# Varying a minibinder against a rubrerythrin domain protein

The target is the rubrerythrin diiron-binding domain-containing protein from Candidatus Methanosuratincola.

Target sequence: MGILESAYSFLAFYEKKTAEVYEKILPSVKDGTARILISILAIDSRKHSEVFRQLSGKEVPETAPQADVGAVAAEAVKILNEAEGMIGKKPPLEILEGLVRYEKLMNEEYLVEIYSKALDLKQKNGIIKKVLNSIAEDEERHRDFLELALDLEKGNAKQ

Starting minibinder, the first template: SDERVDRLFERFDAKAARILEQIDETESPREKARLKRELRELIESFRDDLDELKALIEAEENQ

Here is the predicted structure of the unmutated complex.
Amino acid sequence: MGILESAYSFLAFYEKKTAEVYEKILPSVKDGTARILISILAIDSRKHSEVFRQLSGKEVPETAPQADVGAVAAEAVKILNEAEGMIGKKPPLEILEGLVRYEKLMNEEYLVEIYSKALDLKQKNGIIKKVLNSIAEDEERHRDFLELALDLEKGNAKQ
Amino acid sequence: SDERVDRLFERFDAKAARILEQIDETESPREKARLKRELRELIESFRDDLDELKALIEAEENQ
């Protein structure tokens, strides 16, 4: 109870919001393969949101949780909020570039910090450790897919 | 129990991949809409699958 549950609740919210941002940008993405890659990212983010909801023991908050999440997660949230604000106003390439930075900060750095805290607290539940590892493996794939989607969309913008 | 976590996520991932592939292959807007509904249903059913995860966590705590 306590700090890990608050972090899980935070992640449940932001994974859901990430999925919603990907879903909202999809209609403006022109490359067919890029649309598939972004759809995979959206569904994976919804999967992760449901897992973090279960780990948190609470329903996903309807508004952004205020938690002491540190500078990395705070920067990631700022980037996601900026990207969301660009939807319908900026080219999808600019939005996707922001989302690459968001994914790196939130999922590669903040999630690693959560895993480290679980180990430091002598968490002996191997199921939870396995779940966190599975999500971390997904996040490595997510960056690769998003970068590929960005490159494909740039190729379509040529001519 | 490790295998059960793997199967839980693999079932979801496999179903999602099949539905996304079908969406990519069809040209019919009506069929795309039906397949997108299947994705929503997959997410909703996954909440029930996570009851299995909760049981696995609890069983591990009781060892």
């Amino acid at each position: 109870m306590g700090i890990l549950e608050s972090a899980y609740s935070f992640l449940a919210f932001y994974e859901k919001k990430t999925a919603e941002v990907y879903e909202k940008i999809l209609p403006s993405v022109k490359d067919g393969t890029a649309r598939i890659l972004i759809s995979i990212l959206a569904i994976d983010s919804r999967k992760h949101s449901e897992v973090f909801r279960q780990l948190s023991g609470k329903e996903v908050p309807e508004t952004a949780p205020q938690a002491d999440v540190g500078a990395v997660a705070a920067e990631a949230v700022k980037i996601l909020n900026e990207a969301e604000g660009m939807i319908g106003k900026k080219p999808p390439l600019e939005i996707l570039e922001g989302l690459v930075r968001y994914e790196k900060l939130m999922n590669e750095e903040y999630l690693v910090e959560i895993y480290s805290k679980a180990l430091d607290l002598k968490q002996k539940n191997g199921i939870i450790k396995k779940v966190l590892n599975s999500i971390a493996e997904d996040e490595e794939r997510h960056r690769d897919f998003l970068e590929l989607a960005l490159d494909l969309e740039k190729g379509n913008a040529k001519q | 129990s490790d295998e059960r976590v793997d199967r839980l996520f693999e079932r979801f991932d496999a179903k999602a991949a099949r539905i996304l592939e079908q969406i990519d292959e069809t040209e019919s807007p009506r069929e795309k809409a039906r397949l997108k509904r299947e994705l929503r249903e997959l997410i909703e059913s996954f909440r029930d699958d996570l009851d299995e995860l909760k049981a696995l966590i609890e069983a591990e705590e009781n060892q």

All structures and binding effects described here are computed predictions, not measurements.

## F9M and I43M

Per the model, binding after F9M and I43M stays about level with the template. Binder Phe9 lies against target Val51 and Ser134, whereas Met9 meets target Lys47. Binder Ile43 only grazes the target, while Met43 settles against target Arg46. The changes may each be neutral or may cancel out. Neither is kept.

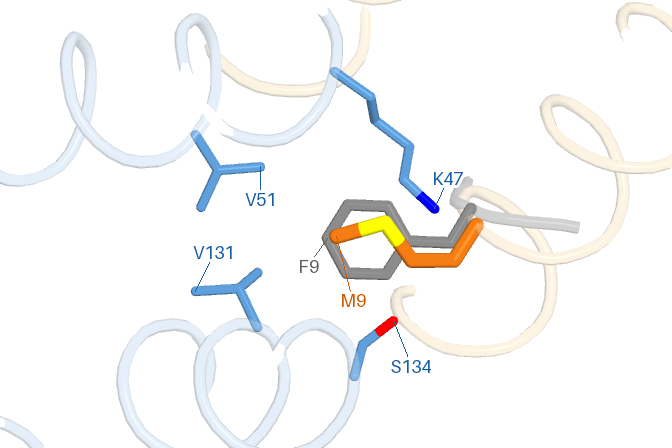
F9M near target Lys47, Val51, Val131 and Ser134, with the old side chain gray, the new one orange and target residues blue. Here and below, any dashes link polar atoms that lie close in one sampled model; the text follows the consensus of the predictions, so the two can differ.

## E21K and D24E

If the binder undergoes E21K and D24E, its complex is predicted to form more readily. Binder position 21 has no stable contact before or after. Asp24 touches only target Ile36, but Glu24, one methylene longer, also reaches target Gly32 and forms a salt bridge with Arg35. That reach is the likelier cause, though the changes are not separated. This variant becomes the template.

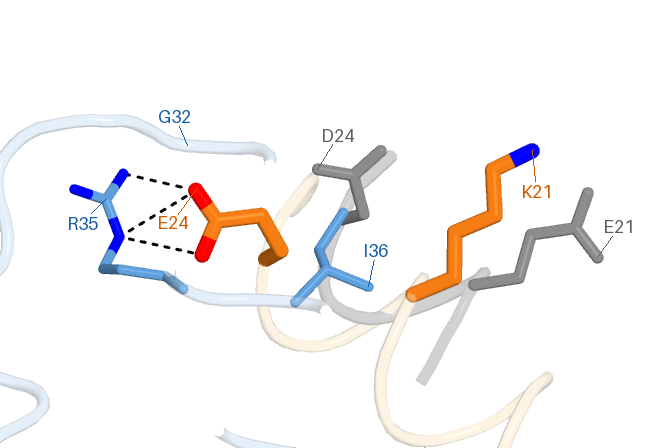
D24E and E21K, with target Gly32, Arg35 and Ile36.

## E24P and F46H

The thing to know about E24P with F46H is that it leaves the predicted interaction about as strong. The binder docks differently, however. Pro24 loses the glutamate's contacts, and His46 meets target Ile114, whereas Phe46 lies on target Lys47, Glu50 and Val51. The contacts do not explain the tie. The template stays.

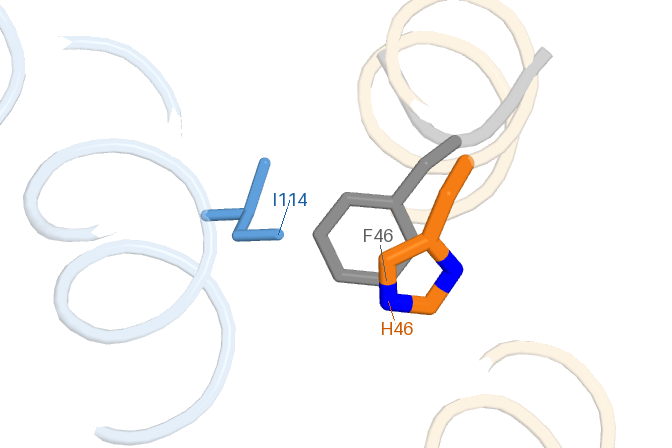
F46H beside target Ile114, with the old binder laid onto the new pose.

## E24Q and K54A

Modelled binding after E24Q and K54A moves neither clearly up nor down. Again the binder sits differently: neutral Gln24 lacks the bridge to target Arg35, and Ala54 brushes target Leu121 in place of the lysine's contact with target Gln54. Glu24 may therefore help select a pose without being necessary for comparable predicted binding. The template is unchanged.

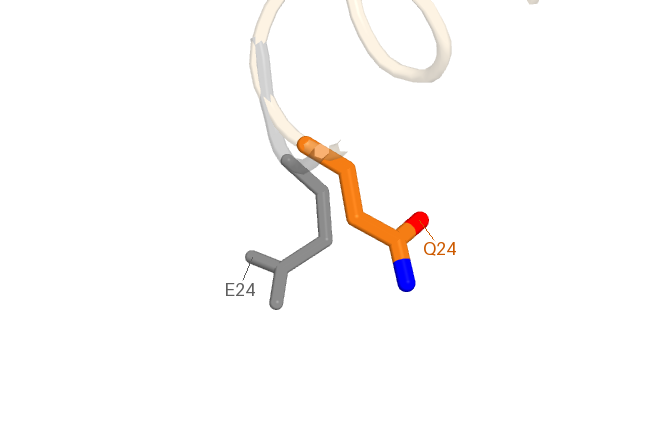
E24Q, with the old binder laid onto the new pose and no target residue close enough to draw.

## L50F and D51S

With L50F and D51S, the complex is expected to form far more readily. Binder Phe50 keeps the leucine's contacts with target Val51 and Gln54 and trades Glu50 for Val131. Binder Ser51 makes a backbone hydrogen bond with target Gln54, which Asp51 only skims. Elsewhere, binder Asp13 gains a salt bridge to target Arg141, and binder Asp6 exchanges its bridge to target Lys130 for a hydrogen bond to Ser134.

A ring spanning two valines plausibly buries more nonpolar surface, but either change could contribute. Both enter the template.

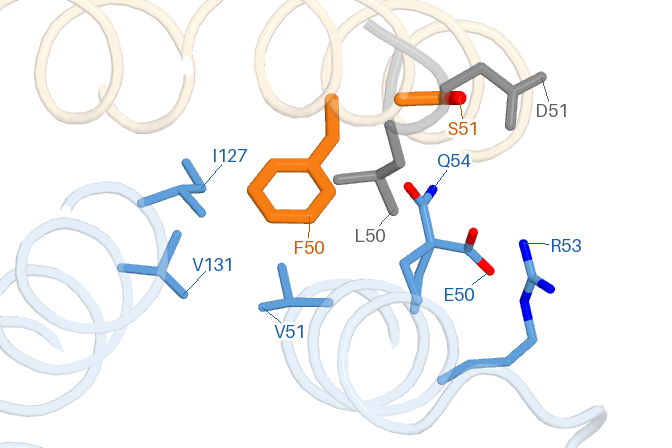
L50F and D51S, with target Glu50, Val51, Arg53, Gln54, Ile127 and Val131.

## L39V and S51M

L39V with S51M greatly weakens the predicted interaction. The binder shifts, its position 39 moving from target Ile43 to Leu105, and Met51 finds no steady partner to replace target Gln54. A shorter side chain at 39 or a bulkier one at 51 could spoil the fit. Both are dropped.

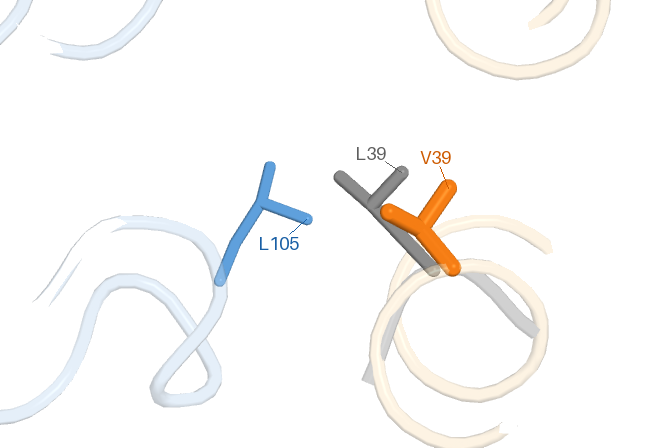
L39V beside target Leu105, with the old binder overlaid on the new pose.

## V5T and S51T

Per the model, binding after V5T and S51T moves sharply downward. Binder Val5 rests on target Lys130 and Val131, while Thr5, in another pose, meets target Ala118, Leu121 and Lys122. Thr51 loses the bond to target Gln54. Added polarity at 5 or branching within the helix at 51 may be responsible. The template stands.

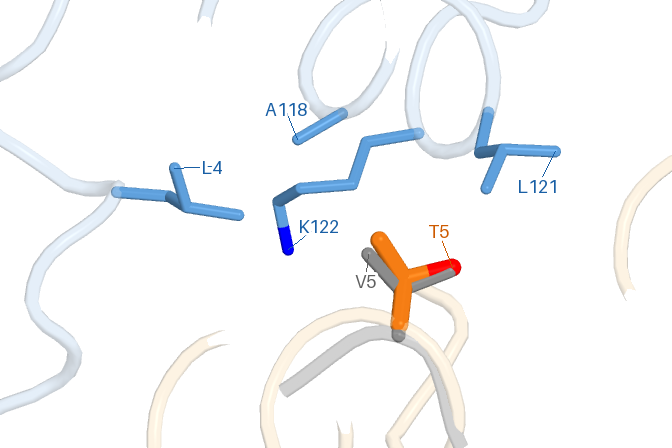
V5T with target Leu4, Ala118, Leu121 and Lys122, the old binder overlaid on the new pose.

## V5F and D13F

If the binder takes V5F and D13F, its complex is predicted to form far less readily. No reliable placement emerges. In the template, Asp13 bridges to target Lys47 and Arg141, despite the target's nearby Asp44 and Asp138. Phenylalanine probably suits this charged patch poorly, and a ring at 5 may crowd target Lys130 and Val131. Neither is kept.

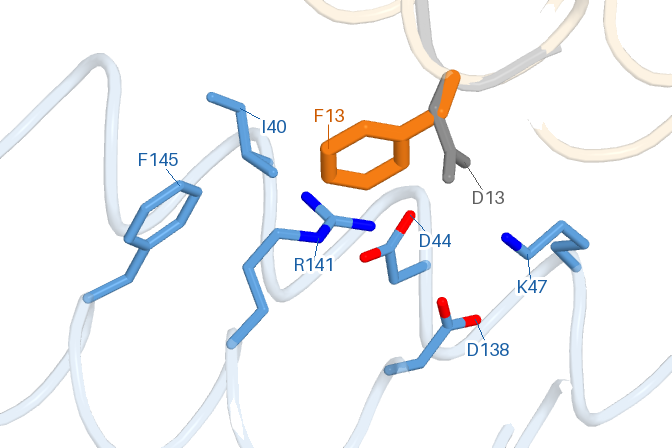
D13F laid onto the earlier pose, with target Ile40, Asp44, Lys47, Asp138, Arg141 and Phe145.

## F12L and K54R

The main point about F12L with K54R is that it severely weakens the modelled interaction. Leu12 loses the ring's contacts with target Ile43 and Lys47. In the altered pose, binder position 54 leaves target Ile127 for Leu121 and a salt bridge with Asp120, close to the like charge of Lys129. The new bridge apparently cannot offset the losses. The template is retained.

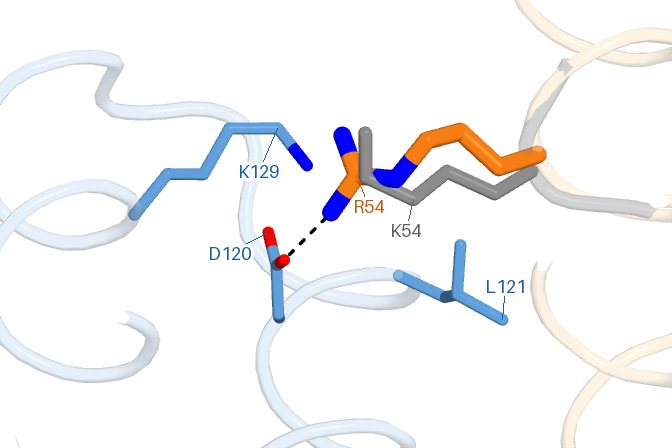
K54R with target Asp120, Leu121 and Lys129, the old binder laid onto the new pose.

## D6R and F12Y

Computed binding after D6R and F12Y falls far below the template's. The binder relocates: Arg6 grazes target Met1, the aspartate's hydrogen bond to target Ser134 is gone, and Tyr12 holds no lasting contact. Either the charge reversal or the added hydroxyl could disfavor the earlier pose. Both are dropped.

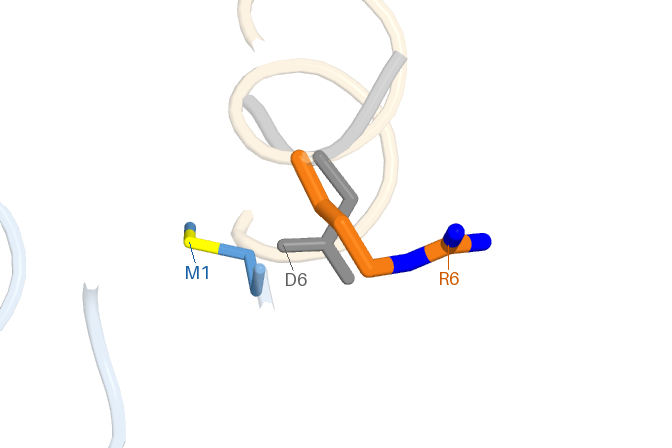
D6R near target Met1, with the old binder overlaid on the new pose.

## V5N and I43D

With V5N and I43D, the complex is expected to form much less readily. The model cannot place this variant with confidence. In the template, binder Val5 covers target Lys130 and Val131, and binder Ile43 meets the target's own Ile43. Burying polar groups at these spots is probably costly. The template stays.

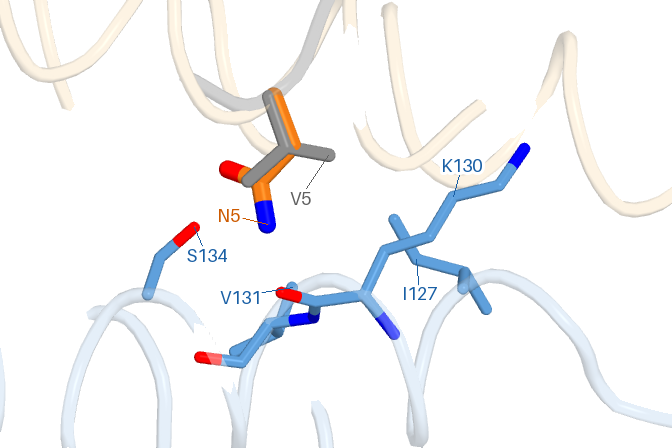
V5N laid onto the earlier pose, with target Ile127, Lys130, Val131 and Ser134.

## F9V

F9V alone greatly weakens the predicted interaction. In this template, Phe9 spans target Lys47, Val51, Ser134 and Ile135. Val9 ends up against target Ile3 and Leu4 in a different pose, suggesting that valine is too short to fill the original site. Phe9 stays.

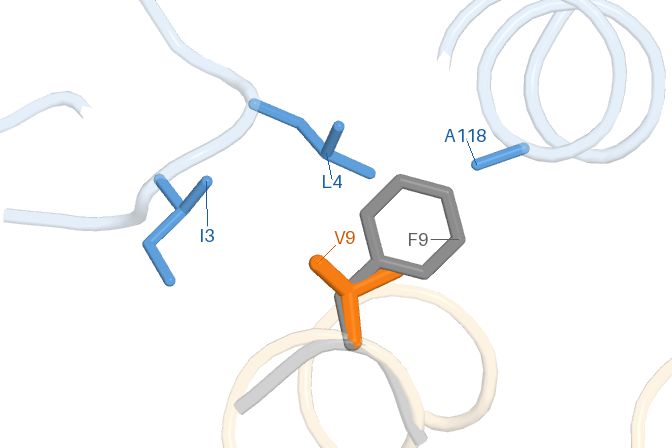
F9V with target Ile3, Leu4 and Ala118, the old binder laid onto the new pose.

## F46G

Per the model, binding after F46G drops steeply. Glycine removes the ring that covers target Lys47 and Val51, and no dependable pose remains. Lost packing and a more flexible binder helix are both plausible causes. Phe46 stays.

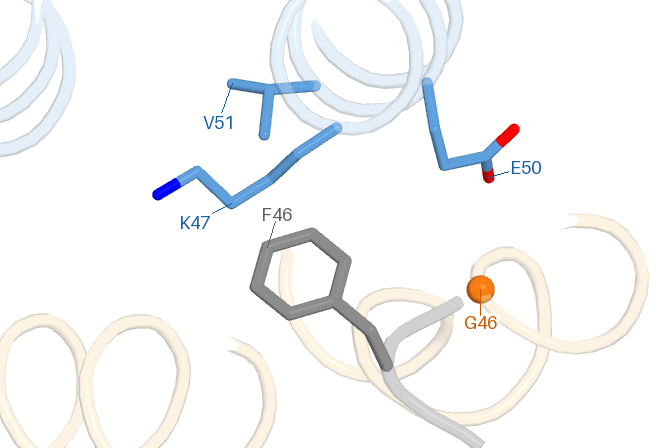
F46G with target Lys47, Glu50 and Val51.

## F12L and I57M

If the binder undergoes F12L and I57M, its complex is predicted to form far less readily. In a new pose, binder position 12 leaves target Ile43 and Lys47 and merely brushes Ile114, while position 57 moves from target Ile127 to Leu121. Every replacement of Phe12 so far accompanies a large loss, which implicates that ring without isolating it. The template is unchanged.

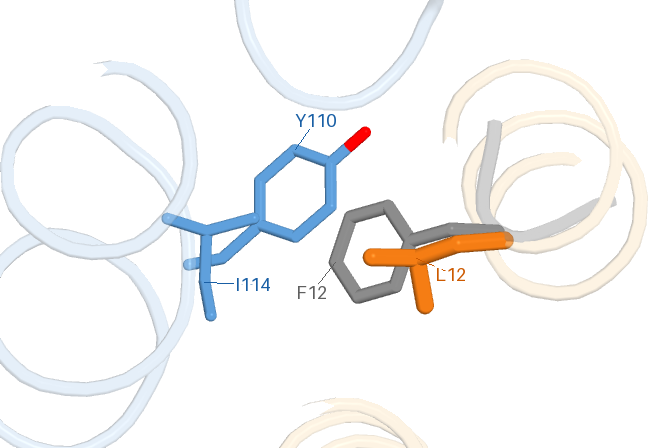
F12L with target Tyr110 and Ile114, the old binder overlaid on the new pose.

## F46L and F50L

The thing to know about F46L with F50L is that it weakens the computed interaction greatly. Both template rings touch target Val51, and without them the binder's placement is uncertain. Leucine is also hydrophobic, so size or flat shape seems to matter at one or both positions. Both phenylalanines stay.

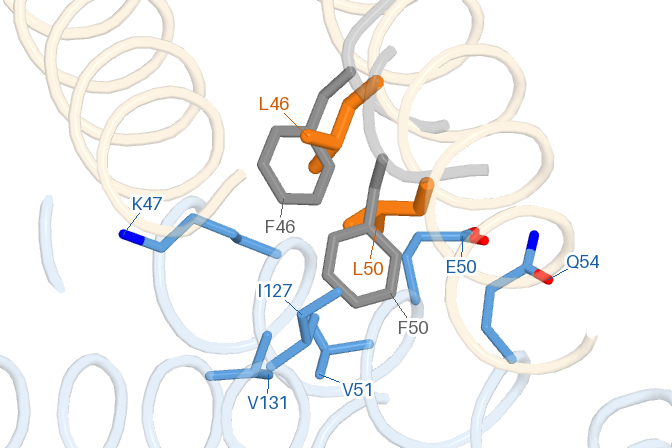
F46L and F50L, with target Lys47, Glu50, Val51, Gln54, Ile127 and Val131.

## I43M

Modelled binding after I43M moves upward. Binder Met43 keeps the isoleucine's contact with target Ile43 and adds target Arg46 and Lys47, probably because its longer, flexible chain can lie along their nonpolar stems. The earlier tie alongside F9M may mean that Met9 masks this gain, although the templates differ. This variant becomes the template.

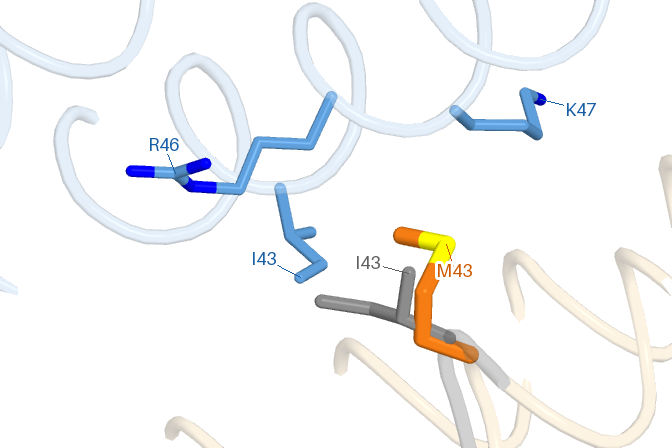
Binder I43M with target Ile43, Arg46 and Lys47.

## D2E and F50W

With D2E and F50W, the complex is predicted to form about as readily. Binder Glu2 touches target Ile127 and Lys130 but loses the aspartate's salt bridge to the latter. Trp50 keeps target Val51, Gln54 and Val131, trading Ile127 for Leu55. Binder Phe9 gains target Val131 while losing Lys47 and Ile135. These exchanges appear to balance, and the template stays.

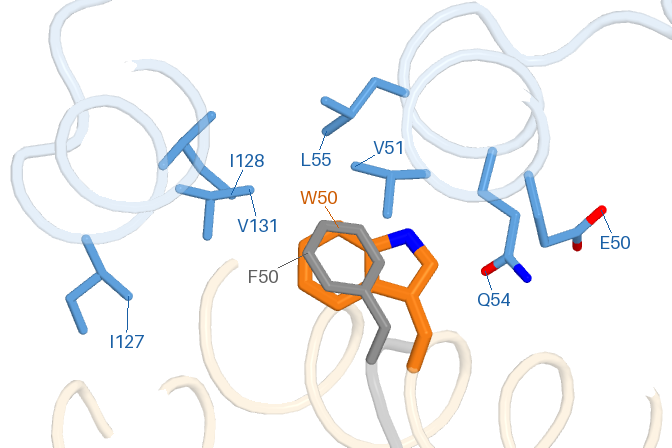
F50W with target Glu50, Val51, Gln54, Leu55, Ile127, Ile128 and Val131.

## What the predictions favor

The best design carries E21K, D24E, I43M, L50F and D51S. It is predicted to bind far better than the start, with a confidently modelled interface.

Final sequence: SDERVDRLFERFDAKAARILKQIEETESPREKARLKRELRELMESFRDDFSELKALIEAEENQ

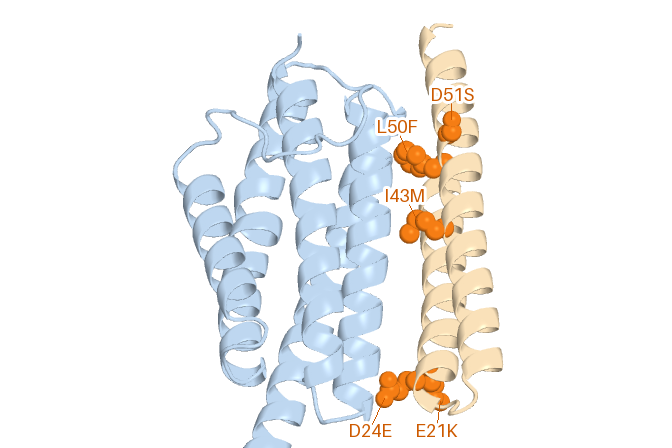
The final complex, with the target pale blue, the binder pale orange and side chains that differ from the start as orange spheres.

The predictions favor phenylalanines at binder positions 9, 12, 46 and 50, covering target Ile43, Lys47, Val51, Ile127, Val131 and Ile135. Single changes support Phe9 and Phe46, while the evidence at 12 and 50 comes from pairs. Tryptophan appears tolerated at 50. Beside this core, the model prefers methionine to isoleucine at binder position 43, with nonpolar Val5 and Leu39 retained.

Around it, the favored design matches polar partners: binder Glu24 with target Arg35, Asp13 with target Lys47 and Arg141, Asp6 with target Ser134, and a small Ser51 with target Gln54. None is tested alone, and variants lacking Glu24 tie in other poses.

The predictions argue against small side chains at binder positions 9 and 46. With less certainty, since the changes come in pairs, they also disfavor replacing Phe12, putting polar residues at 5 or 43, enlarging Ser51, and removing the negative charge at 6 or 13.